# Reshaping an antibody against a DUF4367 domain-containing protein

The target is a DUF4367 domain-containing protein from Qingrenia yutianensis: MQIPNPLVEYKTVDEAKNTLSFDAPVPTFVPDGYKIDYVGTIAGETLQIFYKNGKNEIVFRAAKGSDDISGDYNVYKNTKTVSVNGTDAKYRENVETSGAVWTKDGLTFSVYADTVISEKDASDIIASVK

The starting antibody Fv, numbered sequentially along each chain: VH: EVQLQQSGPVLVKPGASVKISCKASGYTFTDYFMHWVRQSNGKSLEWIGRIYPSSDHTSYKHNFKDKASLTVDKSSSTAYMELHSLTSEDSAVYYCARYSFDYWGQGTTLTVSS VL: QAVVTQESALTTSPGETVTLTCRSSTGAITENSELNWVQEKPDHLFTGLIAGTNVRFPGVPARFSGSLIGDKAALTITGAQTEDEAIYFCALGSLFNWVFGGGTKLTVL

Predicted starting complex, target first:
């Protein structure tokens, strides 16, 4: 018996969203130079989108519930709460990585970059999730 | 049944580039991403990066972004890692490994001689 | 920078139960962590044993099991056999990195 691969790739965001039991909001803004590079689902439950700019990347995740789904286990130097359109997001960064997690309307979200992006860029991504 | 067959050992001079291959068989190549890992003598395993064969999506450990380039040839079910600007510190055994580290290639020894 | 720590060496005997542990410097290993156990036998023969905290890959003997003990992950071999003499690595994944422990050399005498 083989362990099923929980990762399933799709050609488009809409294709991936249609496999989920909820309407997954997605970013409509990413920083200049980033383009969608990968779209998929994790265990049929979590939407995952990778954006790429050269060798730098941003990953977005959305799922039902309130748990932290980011897959992030880094140690952070700076952590703070950022308020975006009435929603509080926990922003965090270290010297190599930055990101945020938040919940809204029974859904849980994360956005992470493998560089330190500005708090403004992080807030703009969060605000654009629709 | 799952097999990952890597290219043979390589001896190169500092400053060179090298391309290591990993041919997959016994499963649907595009359904699983492929990791690349190295082990230097006397050291732990270091993760280099991974590639999703169907989309060519790549992710790299921060310190390998300028060292490694990962590609695939879907028609031959083969993953490649190109290593750039080699130094003696890059001498190691390099492995490909499938998705959950369940299946590994046999390793490719790279020696960078001064 | 995350550090994954394992016992450097353990000795057991055929038929005995031995438990190897894996600890992360960044916090507790939980059921939501990306964790894998890998076995290395002589001549760099690497094979996967366990995905997540407790799921054996196909073909892995039932004497191998995974678990969580406090903040650590554990690999237990129940009824160790001489062919289990190997180096055992845990690997902990995050979004942009995987970190391997230094490996535990298990001797079965």
């Amino acid at each position: 018996m083989q362990i099923p691969n929980p990762l399933v790739e799709y050609k488009t965001v809409d294709e991936a969203k249609n496999t989920l039991s909820f309407d997954a909001p997605v970013p409509t803004f990413v920083p200049d130079g980033y383009k969608i590079d990968y779209v998929g689902t994790i265990a049929g439950e979590t939407l995952q989108i990778f954006y790429k700019n050269g060798k730098n990347e941003i990953v977005f995740r959305a799922a039902k519930g309130s748990d932290d789904i980011s897959g992030d286990y880094n140690v952070y130097k700076n952590t703070k709460t950022v308020s975006v359109n009435g929603t509080d997001a926990k922003y965090r960064e270290n010297v190599e990585t930055s990101g945020a997690v938040w919940t809204k309307d029974g859904l849980t979200f994360s956005v992470y970059a493998d560089t330190v992006i500005s708090e403004k860029d992080a807030s703009d991504i969060i605000a654009s999730v629709k | 049944e799952v097999q990952l067959q890597q290219s043979g050992p390589v001896l190169v001079k500092p400053g060179a580039s090298v391309k290591i291959s990993c041919k997959a068989s016994g499963y649907t190549f595009t359904d699983y991403f492929m990791h690349w890992v190295r082990q230097s003598n006397g050291k732990s395993l270091e993760w280099i990066g991974r590639i999703y064969p169907s989309s060519d999506h790549t992710s790299y450990k921060h310190n390998f972004k300028d060292k490694a380039s990962l590609t695939v040839d879907k028609s031959s079910s083969t993953a490649y890692m190109e290593l750039h600007s080699l130094t003696s510190e890059d001498s190691a055994v390099y492995y490909c490994a499938r998705y959950s580290f369940d299946y590994w290639g046999q390793g490719t020894t790279l020696t960078v001689s001064s | 920078q995350a550090v994954v720590t394992q016992e450097s060496a353990l000795t057991t005997s055929p038929g005995e139960t031995v438990t190897l542990t894996c600890r992360s410097s960044t916090g507790a290993i939980t059921e939501n962590s990306e964790l894998n156990w890998v076995q290395e036998k002589p001549d760099h023969l690497f094979t996967g044993l366990i995905a997540g905290t407790n799921v054996r890959f196909p073909g892995v003997p039932a004497r191998f099991s995974g678990s969580l003990i406090g903040d650590k992950a554990a690999l237990t071999i129940t009824g160790a056999q001489t062919e289990d003499e190997a180096i055992y690595f845990c690997a902990l994944g995050s979004l942009f990195n995987w970190v391997f422990g230094g490996g535990t050399k298990l001797t079965v005498l």

All structures and binding outcomes here are predicted by computation, and none has been measured.

## The light-chain loops and their heavy-chain partners

If we swap in heavy-chain S55N with light-chain R56G+L95I, does the binder hold the target any differently?

Prediction: Yes, it loses some hold. Heavy-chain N55 keeps the hydrogen bond to target E9 and adds one to the backbone of target D37. Light-chain I95 trades target S70 for F50 and R61, while light-chain G56 gives up a faint touch on target I3. These mixed changes single out no culprit, and the starting design remains the running best.

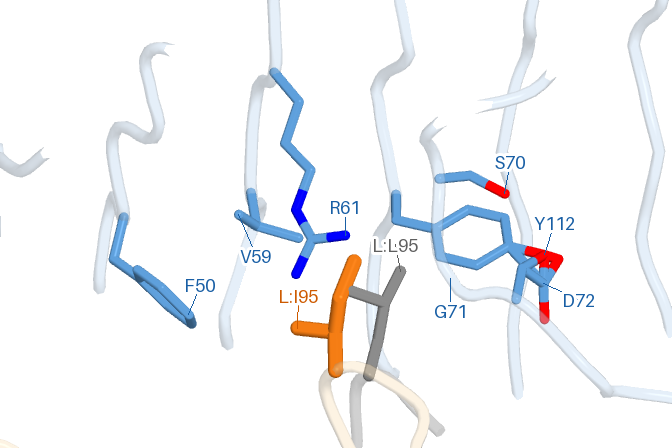
Light-chain L95I, old side chain gray and new orange, with target residues including F50, V59, R61 and Y112 in blue. Only one of the repeated predictions is pictured each time, with dashes for its possible hydrogen bonds; the description keeps to bonds found in a majority of the models.

Should heavy-chain D31E with light-chain P58K+F96Y be considered a gain-of-binding mutant?

Prediction: No, it loses binding. Light-chain Y96 bonds to the backbone of target S70 but leaves target E57, T97, A113 and D114, so its hydroxyl may draw the ring from its seat. Light-chain K58 meets only target M1, where proline covers M1 through I3. Heavy-chain E31 keeps its backbone bond to target N5. The mutant is dropped.

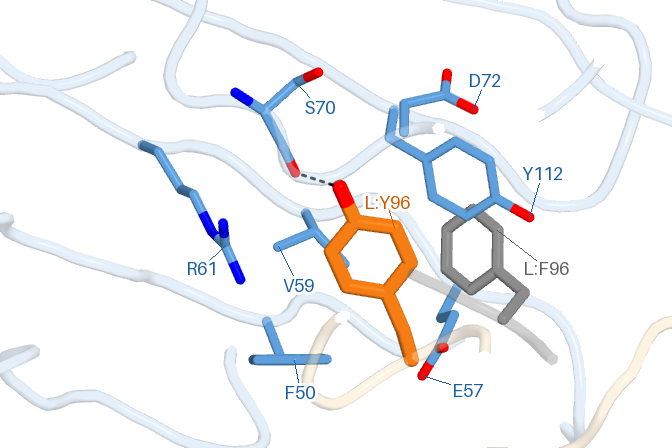
Light-chain F96Y with target E57, V59, S70 and Y112.

In what direction, if any, would light-chain V55I move binding?

Prediction: It stays about where it is. The larger side chain turns a glancing contact with target I3 into packing, without evident benefit. Valine stays.

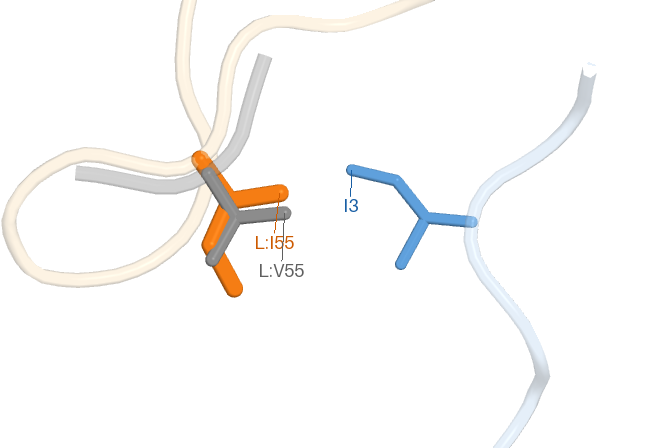
Light-chain V55I with target I3.

## Around CDR-H2 and CDR-H3

Is binding preserved in the heavy-chain Y52W+T58S+Y99F mutant?

Prediction: Preserved and improved. On the heavy chain, W52 rests against target Y38 as tyrosine does, S58 keeps only its backbone bond to target K52, and F99 retains target N5 and P6 but releases L7. Heavy-chain H57 gains a hydrogen bond to target E57. The contacts do not clearly explain the gain, and all three replacements enter the running best.

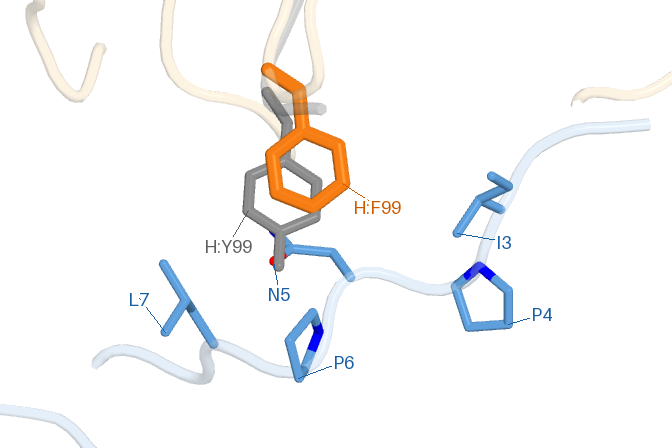
Heavy-chain Y99F with target N5, P6 and L7.

Does swapping in heavy-chain F99Q change the binder's hold?

Prediction: Yes, it holds on better. A ring lying against target N5 and P6 gives way to a glutamine that hydrogen-bonds to N5 and touches L7. Pairing one amide with another probably suits this spot better than aromatic packing. The replacement is carried forward.

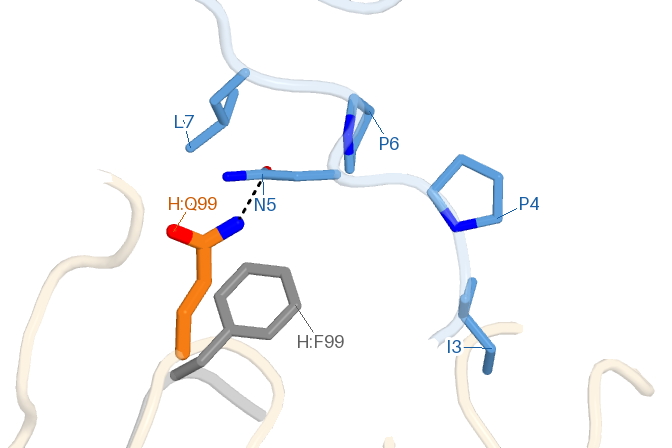
Heavy-chain F99Q with target N5, P6 and L7.

Does heavy-chain W52L count as a gain-of-binding mutant?

Prediction: No, binding weakens. In the running best, the tryptophan spans target Y38 and F50, whereas leucine reaches only Y38. Heavy-chain H57 also loses its bond to target E57. Thinner coverage of the aromatic patch is a plausible cause, and tryptophan is retained.

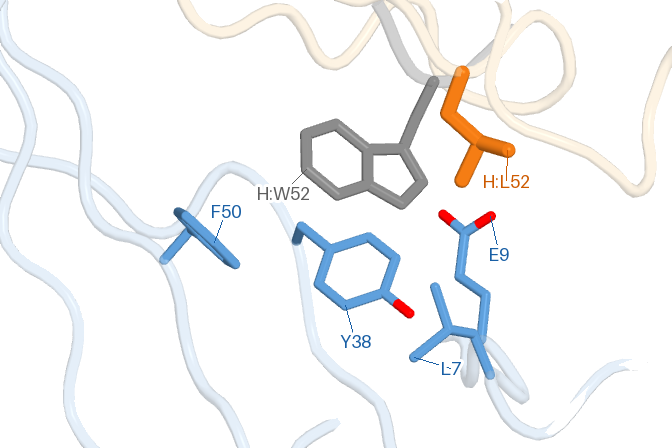
Heavy-chain W52L with target Y38 and F50.

## The target's Y73 loop and strand surface

Which way, if any, would heavy-chain W52I+S58E with light-chain T26F move binding?

Prediction: Sharply downward. Heavy-chain I52 loses target F50, and heavy-chain E58 lacks the side-chain bond that serine now makes to target K52. Light-chain F26 lies against target Y73 and N74, giving up threonine's bond to the Y73 backbone and its contact with V75. The binder also shifts on the target, making the cause hard to assign. None of the replacements is kept.

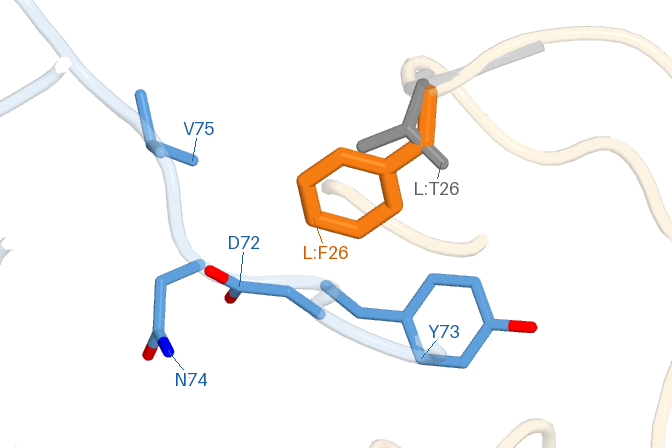
Light-chain T26F with target Y73, N74 and V75, the old binder overlaid on the new pose.

Is binding preserved with light-chain S33T?

Prediction: Yes, essentially preserved. Serine has no consistent partner here, and threonine only grazes target Y73, while light-chain P58 slips off target I3. The running best is unchanged.

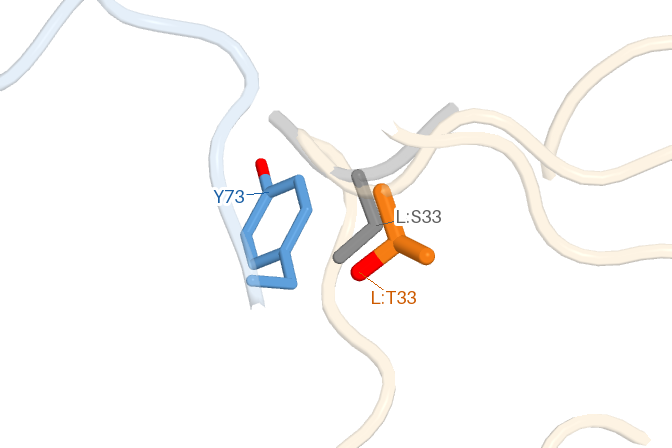
Light-chain S33T with target Y73.

If we introduce heavy-chain Q99Y with light-chain R56H+S94R, does the binder hold on any differently?

Prediction: Yes, its hold is far weaker. Heavy-chain Y99 exchanges the hydrogen bond to target N5 for ring packing, plausibly undoing glutamine's advantage. Light-chain R94 extends beyond target Y73 to D72 and N74, and light-chain H56 skims target I3 as arginine does. The added contacts do not rescue the mutant, which is set aside.

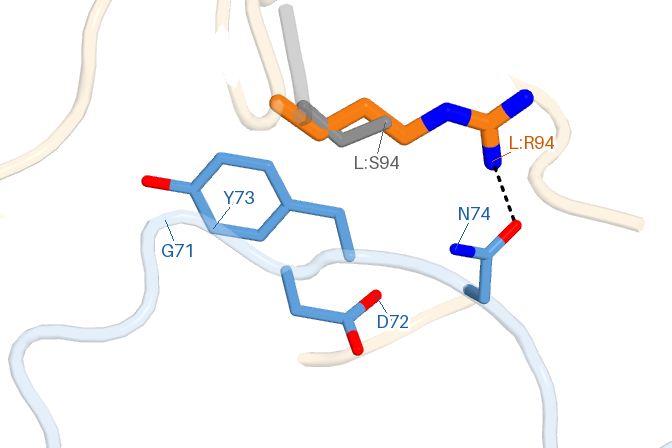
Light-chain S94R with target D72, Y73 and N74.

Should heavy-chain S59I with light-chain G93S+N97I be considered a gain-of-binding mutant?

Prediction: No, it loses a great deal of binding. Heavy-chain I59 meets target F50 but cannot make serine's hydrogen bond to target E57, perhaps leaving that carboxylate short of a partner. Light-chain S93 only brushes target Y73, and light-chain position 97 has no lasting contact before or after. The running best stands.

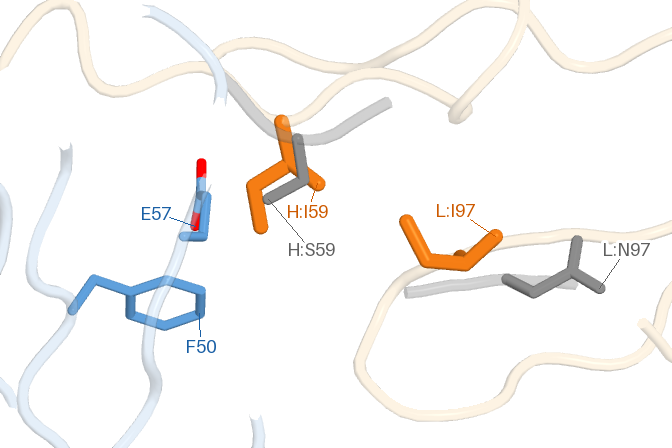
Heavy-chain S59I and light-chain N97I with target F50 and E57.

## The target's N-terminal segment and the CDR3 loops

In what direction, if any, would heavy-chain W52L+S100F with light-chain G93Q move binding?

Prediction: Upward. Heavy-chain F100 covers target I3, N5 and P6, which serine does not engage. Light-chain Q93, like glycine, hardly meets target G71 and Y73, though light-chain S24 and A28 now reach Y73. Heavy-chain L52 again loses target F50. Since that replacement is unfavorable alone, the others probably compensate, with the new ring a likely but unproven source. All three join the running best.

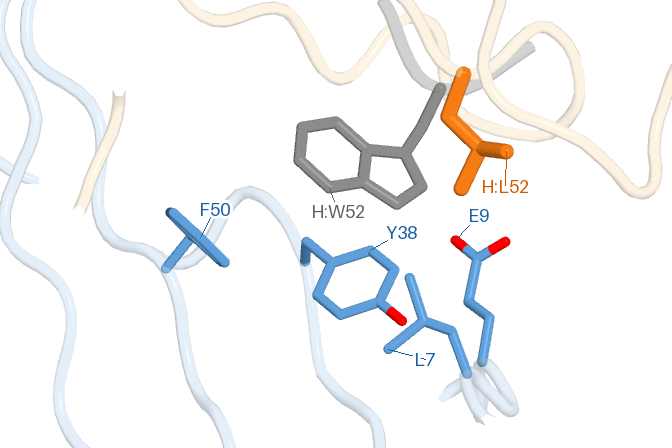
Heavy-chain W52L with target L7, E9, Y38 and F50.

Does the light-chain F57V mutant preserve binding?

Prediction: It preserves and improves it. Both side chains sit against target I3, so the local contacts leave the gain unexplained. Elsewhere, light-chain S94 adds a hydrogen bond to the backbone of target N74, suggesting that the smaller residue lets the light chain settle differently. Valine is carried forward.

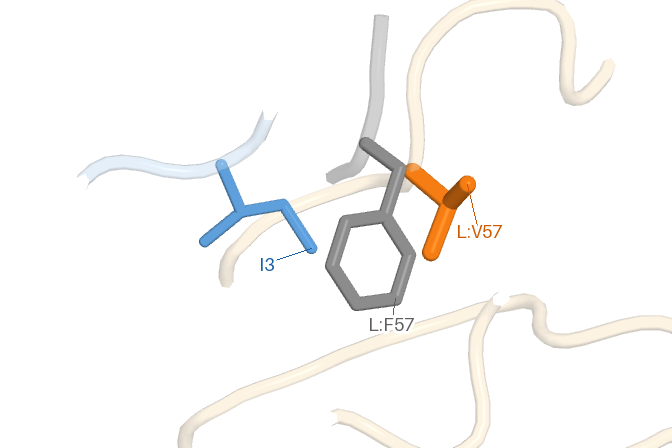
Light-chain F57V with target I3.

With light-chain S94I swapped in, does the binder's hold change?

Prediction: Yes, it loosens. Isoleucine still leans on target Y73 but loses serine's hydrogen bonds to the backbone of target Y73 and N74 and to the N74 side chain. This loop appears to need a polar partner, and serine stays.

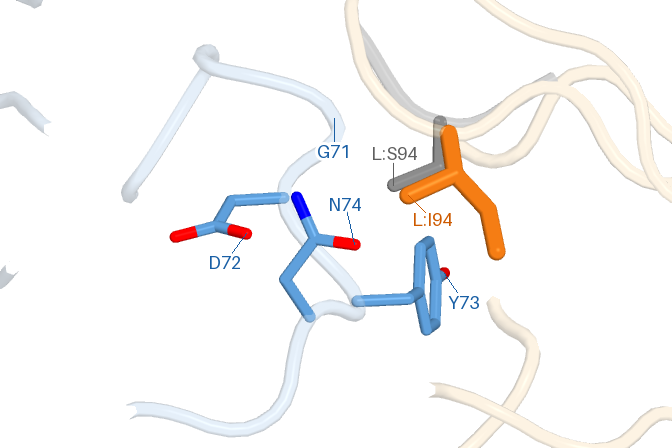
Light-chain S94I with target Y73 and N74.

Is heavy-chain Q99E with light-chain S33T+V57F a gain-of-binding mutant?

Prediction: No, binding falls steeply. Heavy-chain E99 loses the bond to target N5, and heavy-chain F100 loses target I3. Light-chain T33 keeps the bond serine now makes to target Y73 and adds packing. Light-chain F57 still meets target I3 but reverses a favorable replacement. That reversal and the exchange of a neutral amide for a charge may both contribute. The mutant is not kept.

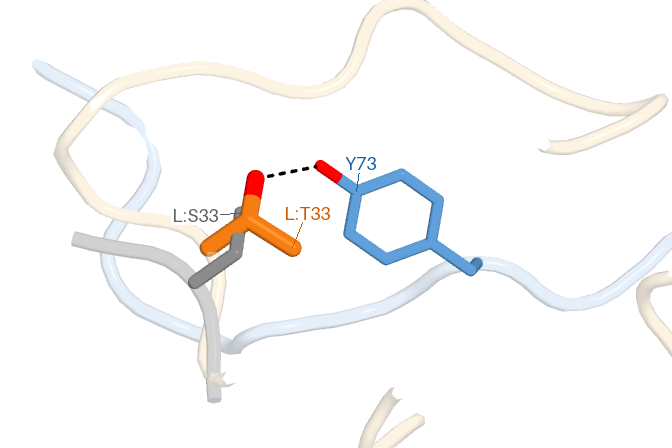
Light-chain S33T beside target Y73.

## The whole interface

The overall best design carries heavy-chain Y52L+T58S+Y99Q+S100F and light-chain F57V+G93Q, and is predicted to bind far better than the start: VH: EVQLQQSGPVLVKPGASVKISCKASGYTFTDYFMHWVRQSNGKSLEWIGRILPSSDHSSYKHNFKDKASLTVDKSSSTAYMELHSLTSEDSAVYYCARQFFDYWGQGTTLTVSS VL: QAVVTQESALTTSPGETVTLTCRSSTGAITENSELNWVQEKPDHLFTGLIAGTNVRVPGVPARFSGSLIGDKAALTITGAQTEDEAIYFCALQSLFNWVFGGGTKLTVL

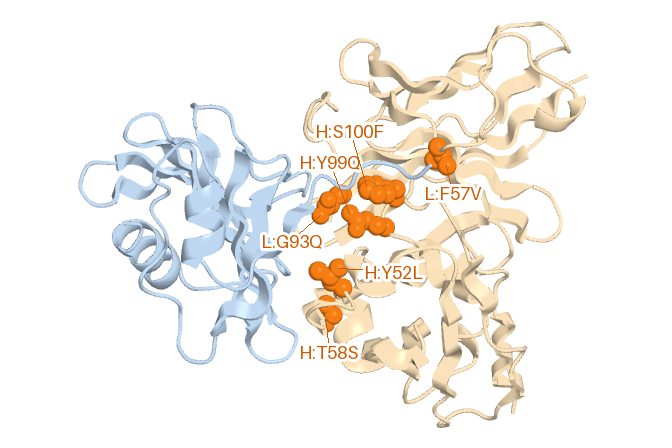
The final complex, target pale blue and binder pale orange, with side chains that differ from the start as orange spheres.

Along the target's N-terminal segment, the predictions favor a neutral amide at heavy-chain 99 to bond with target N5, and valine over phenylalanine at light-chain 57 beside target I3. Single replacements support both. An aromatic ring at heavy-chain 100 also looks useful, though it is tested only in combination.

On the target's strands, tryptophan is favored over leucine at heavy-chain 52 when compared alone, even though the best design carries leucine. Small hydroxyl side chains at heavy-chain 58 and 59 appear to suit target K52 and E57, while hydrophobic light-chain L95 and F96 cover the area around target Y112. Heavy-chain H57 against target Y38 and F50, and heavy-chain K65 in a salt bridge with target D114, also support the modelled interface, but neither is varied.

At target Y73 and N74, the predictions favor small hydrogen-bonding side chains: serine at light-chain 94 and, less certainly, threonine at light-chain 26. They argue against trading these polar contacts for hydrophobic bulk, and against replacing the glutamine at heavy-chain 99 with a ring or, probably, an acid.